The target was SixA, a phosphohistidine phosphatase from Geovibrionaceae, and the binder was a nanobody. The site combined a helical surface, bearing both hydrophobic and charged side chains, with neighboring loops.

Target sequence, possibly one domain of the protein: MEKTGGKSLFNVRINQVNVMRQYFIRHAHAQERHEWEEDDMLRPLTAEGKRRMELAARRYFSMYPAPYHVVTSEAVRAMQTAEIVCGVTKGELVREPLLNPGADIACWLEAVKKLPGNTTTAFVGHEPDMTDFLSFYMAGSSMEIVLKKGSICHLENRHLVNLVQQKLLTD

Starting nanobody: EVQLVESGGGLVQAGESLRLSCAASGSLDNVLAVGWYRQPPGKQREGVAAITKSGTTAYAESVKGRFAISKANAKNTVYLQMNSLRPEDTAVYYCKVFGRRYDYWGQGTQVTVSS

This is the structural model for those sequences.
Amino acid sequence: MEKTGGKSLFNVRINQVNVMRQYFIRHAHAQERHEWEEDDMLRPLTAEGKRRMELAARRYFSMYPAPYHVVTSEAVRAMQTAEIVCGVTKGELVREPLLNPGADIACWLEAVKKLPGNTTTAFVGHEPDMTDFLSFYMAGSSMEIVLKKGSICHLENRHLVNLVQQKLLTD
Amino acid sequence: EVQLVESGGGLVQAGESLRLSCAASGSLDNVLAVGWYRQPPGKQREGVAAITKSGTTAYAESVKGRFAISKANAKNTVYLQMNSLRPEDTAVYYCKVFGRRYDYWGQGTQVTVSS
């Protein structure tokens, strides 16, 4: 039961802790670059990449809150990953060119700031862009972070809660 | 490995300007960001300004509109232009490079602003 605003000094409203929950997801396994002859932005996920991403998303988001928005790079492999996550979580897919491959820390910071601070959002992007950003975002310091394809880095109020490689969710 | 040498500090009167330089021993082209930090007497080190690889800048609220960070990649140098200095800007100023693997810090340069 939640109360709004007190009319006297002794009414204590139960304050909800504002939690900014963010998931940073590296796109799932895509076709090999050396086998892809078209624009790299169009390079899609493999069938196995799609299957493993769906299993991982189902497992992870059965244990942790589903994102209301899934913000994704426009690269096809990222959009397909985001679509799979949205299918599992029922979140709204949001295209964000700031997350396209080659994005620097400033692009990632701008994208992250566009959403309200008390919501749950997933961001789908590329390496090394995402872990470069995450080391700055979490620590303000250099940190070598391994985030494999389809893996999830989970922050709450910029604190690291989980970094889970996809293999642990699917094997 | 990158070494950083700050210069340009000194004693100035309130309202005056200083320009700090941070010369790097290696290329700044591929670092993630470069920043200026300061440590006022008896206080913790705090961020002042930063510039990312793409050239986007950020500033502490206390220095917005007075300080400007810039980078000259051809010279492997980062600058901090400090205008309208105040006594509370008195600190040792440090340059920091945020690389992918390692951070690098300079030795610091003293800035003292007298009233």

Structures and outcomes were computed rather than measured, with binding changes reflecting how a prediction model rated each interface. Numbering is sequential along each chain and follows no antibody scheme.

At the start, the nanobody's CDR2 hydrogen-bonded to target Asp104 through Thr52 and Ser54, while Leu32 of CDR1 lay against target Ile105 and Asp132. CDR3 set Phe98 against target Phe136 and Gly140, made hydrogen bonds along the target's Gly140 to Ser142 loop, and formed salt bridges with its Asp132 and Glu144. Each variant was compared with the baseline, the best design up to that point.

## Variant 1: A58I

A58I in CDR2 improved the modelled interface and became the baseline. The alanine had made no consistent contact, whereas isoleucine reached target Ala106 and Leu109. Covering that hydrophobic helical surface probably outweighed two losses elsewhere: binder Ser54's backbone hydrogen bond to target Asp104, and binder Arg100's packing against target Asp132.

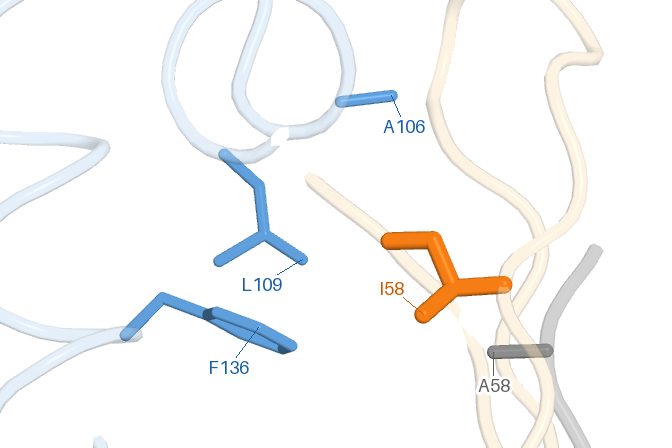
A58I, with the old side chain in gray, the new one in orange, and target Ala106, Leu109 and Phe136 in blue. These views use one predicted model apiece and draw its polar contacts as dashes; the description keeps to bonds found in a majority of the models.

## Variant 2: Y102W

Y102W in CDR3 scored about level with the baseline and was not kept. Both residues hydrogen-bonded to target Ser142 through their backbone, which needs no particular ring. Binder Tyr37, Gly47 and Ala50 picked up contacts with target Leu9 or Phe10, without evident benefit.

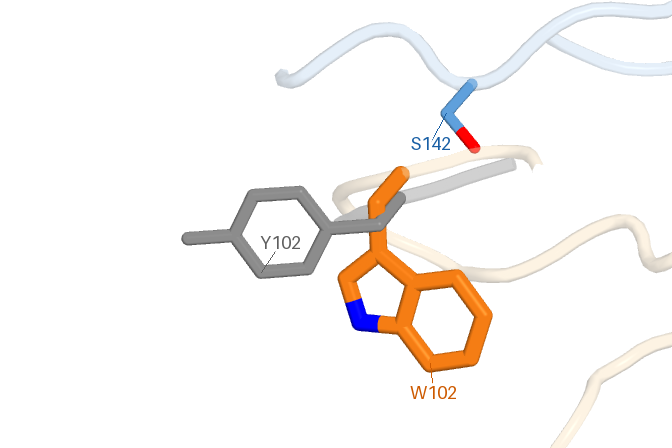
Y102W beside target Ser142, with the old binder superposed on the new pose.

## Variant 3: R101K

Predicted binding was essentially unchanged by R101K in CDR3, so arginine stayed. Lysine preserved both the packing and the salt bridge with target Glu144, suggesting that either long, positive side chain could serve.

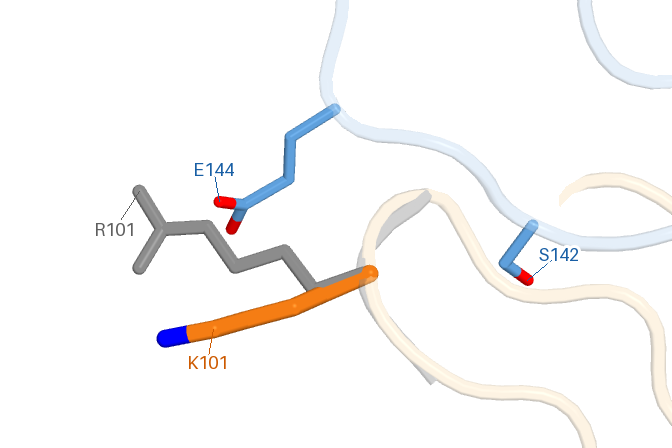
R101K with target Ser142 and Glu144.

## Variant 4: L32F

L32F in CDR1 was strongly disfavored by the calculation and was dropped. In the baseline, leucine rested against target Asp132; with phenylalanine, the nanobody could not be placed reliably. The rigid ring may have been too bulky, though there were no trustworthy new contacts to confirm that.

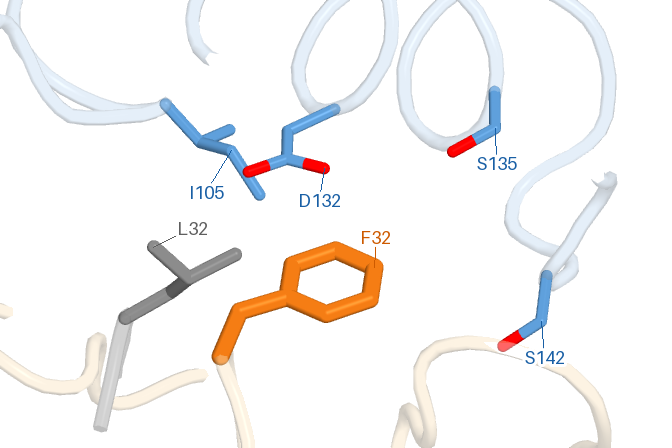
L32F with target Ile105, Asp132, Ser135 and Ser142.

## Variant 5: F98W

F98W in CDR3 gave a poorer predicted binder, and phenylalanine was retained. It had nestled among target Ile105, Ser135, Phe136 and the Gly140 to Ser142 loop. Tryptophan kept Phe136 and Ser141, reached target Phe10 and hydrogen-bonded to the Gly140 backbone, but the pose shifted and its packing with Ile105, Ser135, Gly140 and Ser142 was lost. The larger ring apparently fitted this niche less well.

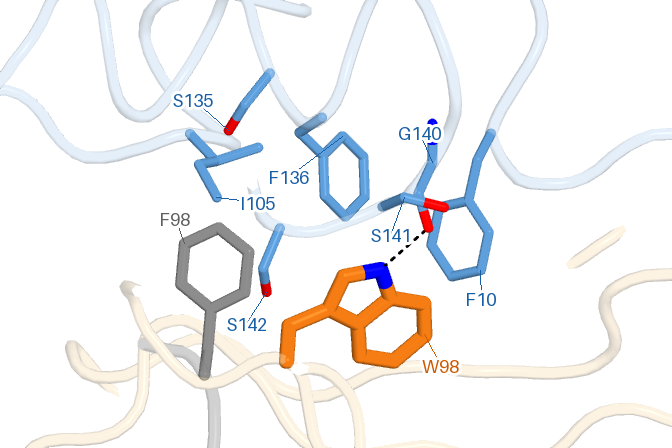
F98W among target Phe10, Ile105, Ser135, Phe136 and Gly140 to Ser142.

## Variant 6: F98N

With F98N, the modelled interface deteriorated sharply, and the baseline stood. No dependable binding geometry emerged. A small polar amide presumably could not replace the ring's broad contact with target Ile105, Phe136 and the adjoining loop.

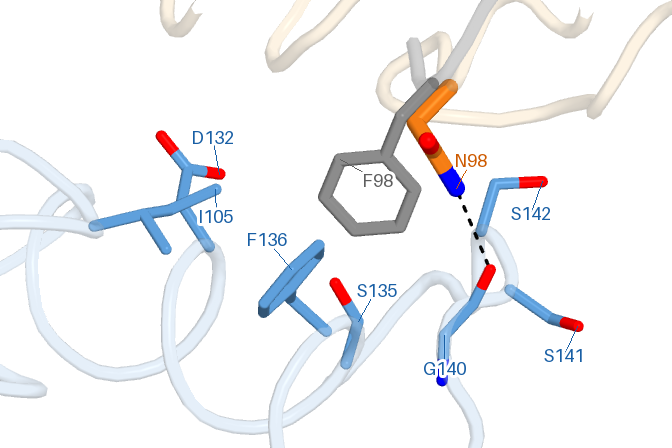
F98N with target Ile105, Asp132, Ser135, Phe136 and Gly140 to Ser142.

## Variant 7: L32R

L32R scored far below the baseline and was discarded. Because leucine touched target Asp132, an arginine might seem well placed for a salt bridge, yet the model found no convincing arrangement of the complex. Together with the phenylalanine result, this suggested a position suited to a moderately sized aliphatic side chain.

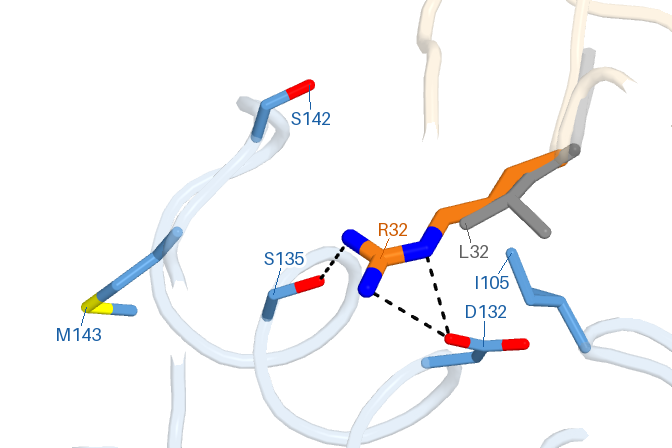
L32R with target Ile105, Asp132, Ser135, Ser142 and Met143.

## Variant 8: G99S

The calculation was largely indifferent to G99S in CDR3, and glycine remained. Glycine had only grazed target Ser142 in the baseline, while serine made a backbone hydrogen bond to it in a shifted pose. The contacts did not explain why that bond brought no gain.

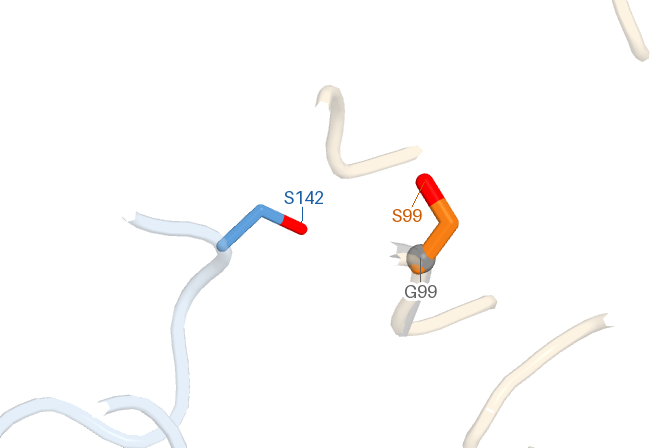
G99S beside target Ser142.

## Variant 9: T52Y

T52Y in CDR2 was predicted to weaken binding and was not adopted. Tyrosine exchanged threonine's hydrogen bond to target Asp104 for packing against target Ile105 and Ala106. Although binder Ser54 regained its backbone bond to Asp104, a short hydroxyl-bearing side chain near the carboxylate seemed worth more than the added surface.

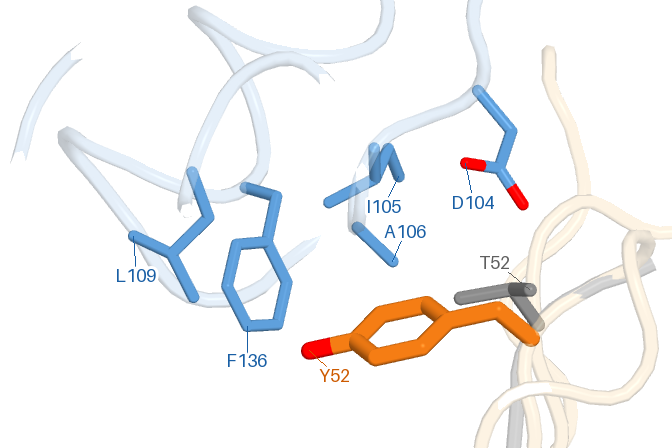
T52Y with target Asp104, Ile105, Ala106, Leu109 and Phe136.

## Variant 10: F98A

F98A made a much poorer predicted binder and was set aside. The nanobody's position on the target became uncertain, probably because a methyl group left empty the space that phenylalanine had filled between target Ile105, Phe136 and the loop. Being nonpolar was evidently not enough.

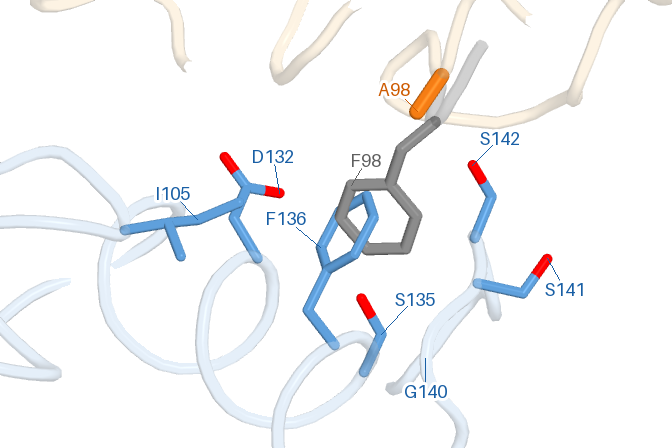
F98A with target Ile105, Asp132, Ser135, Phe136 and Gly140 to Ser142.

## Variant 11: T56N

T56N in CDR2 scored far above the baseline and was carried forward with A58I. Threonine had leaned on target Ala106; asparagine instead packed against target Asp104 and hydrogen-bonded to it, an amide being a good donor for a carboxylate. Binder Ser54 lost its own bond to Asp104, while binder Ile58 gained contact with target Phe136. The gains apparently also outweighed a new like-charge approach between binder Lys64 and target Lys113.

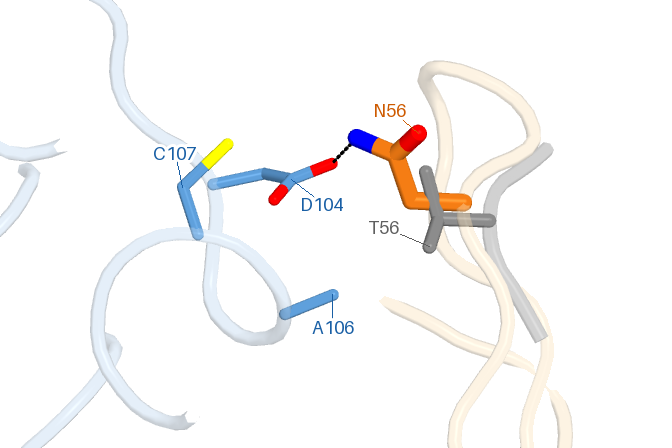
T56N with target Asp104, Ala106 and Cys107.

## Variant 12: Y102V

Y102V left the modelled interface about as good as before and was not taken up. The backbone hydrogen bond to target Ser142 survived removal of the ring, again suggesting that the main chain did the work here. Additional contacts from binder Gly47, Ala50 and Ile58 to target Leu9 or Phe10 made no clear difference.

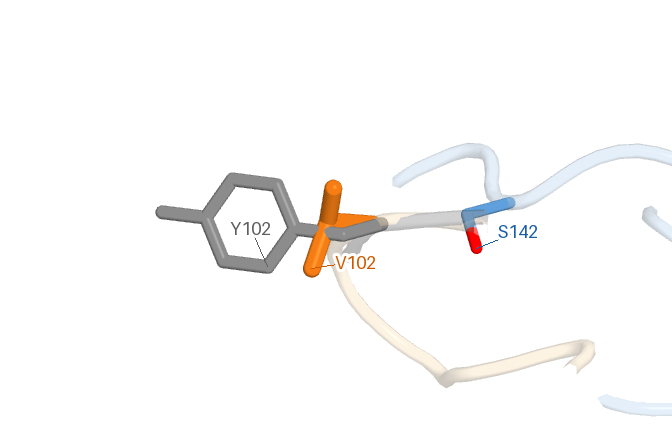
Y102V beside target Ser142, with the old binder superposed on the new pose.

## Variant 13: R100E

R100E in CDR3 was predicted to weaken binding greatly, so arginine was kept. It had lain against target Pro128 and formed a salt bridge with target Asp132. Glutamate yielded no reliable complex, plausibly because it replaced that attraction with repulsion between carboxylates.

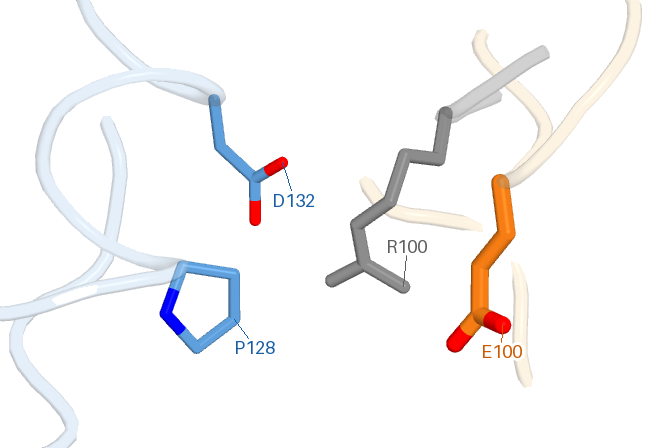
R100E with target Pro128 and Asp132, the variant superposed on the earlier design's pose.

## Variant 14: A33L

The calculation favored A33L in CDR1, which joined the baseline. Alanine had not engaged the target steadily, but leucine reached target Ile105 and Phe136, and neighboring binder Leu32 recovered its contact with Ile105. The longer side chain probably filled out the hydrophobic cluster that binder Phe98 and Ile58 already shared with the target.

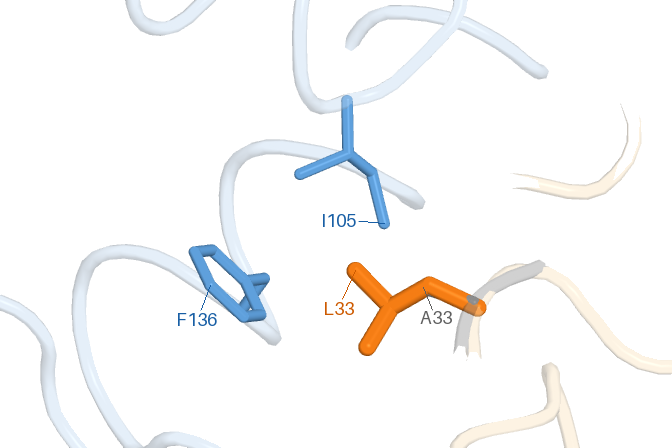
A33L with target Ile105 and Phe136, the old binder superposed on the new pose.

## Variant 15: L33R

The modelled interface deteriorated severely with L33R, and leucine stayed. Where leucine had packed against target Ile105 and Phe136, arginine left the binding mode unresolved. The likely cost was burying a long, charged side chain on a hydrophobic patch.

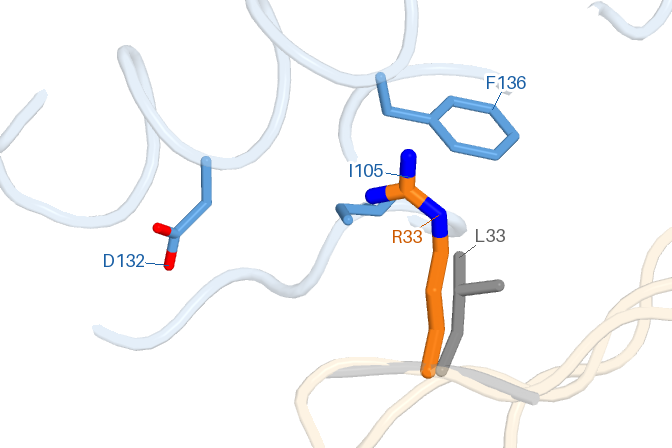
L33R with target Ile105, Asp132 and Phe136, the variant superposed on the earlier design's pose.

## Variant 16: T52V

T52V scored below the baseline and was rejected. Valine, nearly the same shape as threonine, kept the packing against target Asp104 and Ala106 but lost the hydrogen bond to Asp104. Binder Leu33 also lost its packing with target Ile105, and binder Asn56 its packing with Asp104; hydrogen bonds gained by binder Gly47 and Ser54 did not compensate. As with tyrosine, the missing bond from position 52 was the simplest explanation.

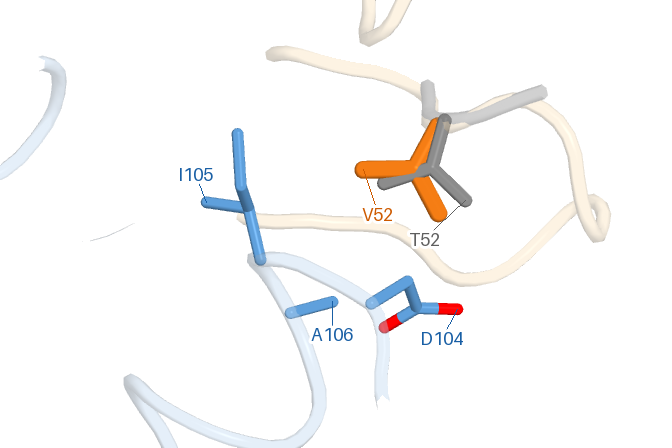
T52V with target Asp104, Ile105 and Ala106.

## Variant 17: N56S

N56S was a poorer predicted binder, leaving asparagine in place. Serine still hydrogen-bonded to target Asp104, and binder Ser54 regained a bond there, but asparagine's packing against that residue was gone. Its advantage over both serine and threonine therefore seemed to lie in bonding to Asp104 and packing against it at once.

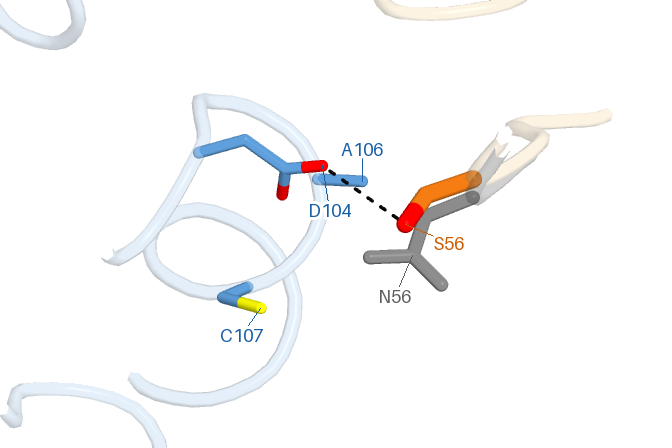
N56S with target Asp104, Ala106 and Cys107.

## The final design and what the target favored

The best design combined A33L, T56N and A58I. It scored far above the starting nanobody, and its interface was predicted with confidence.

Final sequence: EVQLVESGGGLVQAGESLRLSCAASGSLDNVLLVGWYRQPPGKQREGVAAITKSGNTIYAESVKGRFAISKANAKNTVYLQMNSLRPEDTAVYYCKVFGRRYDYWGQGTQVTVSS

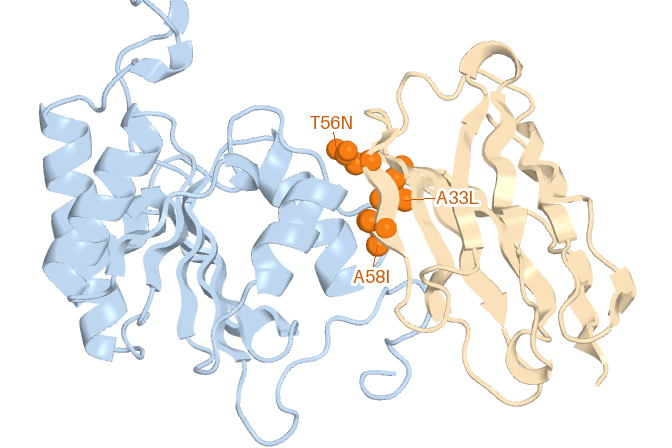
The final complex, with the target in pale blue, the binder in pale orange, and the side chains changed by A33L, T56N and A58I as orange spheres.

The predictions favored a closely fitted hydrophobic center over target Ile105, Ala106, Leu109 and Phe136. On the binder, that meant phenylalanine at 98, leucine at 32 and 33, and isoleucine at 58. Larger aliphatic side chains helped where alanines had fallen short of the target, whereas enlarging the already engaged Leu32 or Phe98 was disfavored.

Around that center, the calculation preferred specific partners for the target's acids: binder Thr52 and Asn56 for Asp104, and binder Arg100 for Asp132. Arginine and lysine served about equally at binder position 101, opposite target Glu144. Position 102 bonded to the target loop through its backbone and tolerated both replacements tried, and position 99 tolerated serine.

By these predictions, the changes most to be avoided in the binder were shrinking Phe98, placing arginine at 32 or 33, putting an aromatic ring at 32, and reversing the charge at 100. Giving up Thr52's hydrogen bond or shortening Asn56 carried a smaller but clear predicted cost.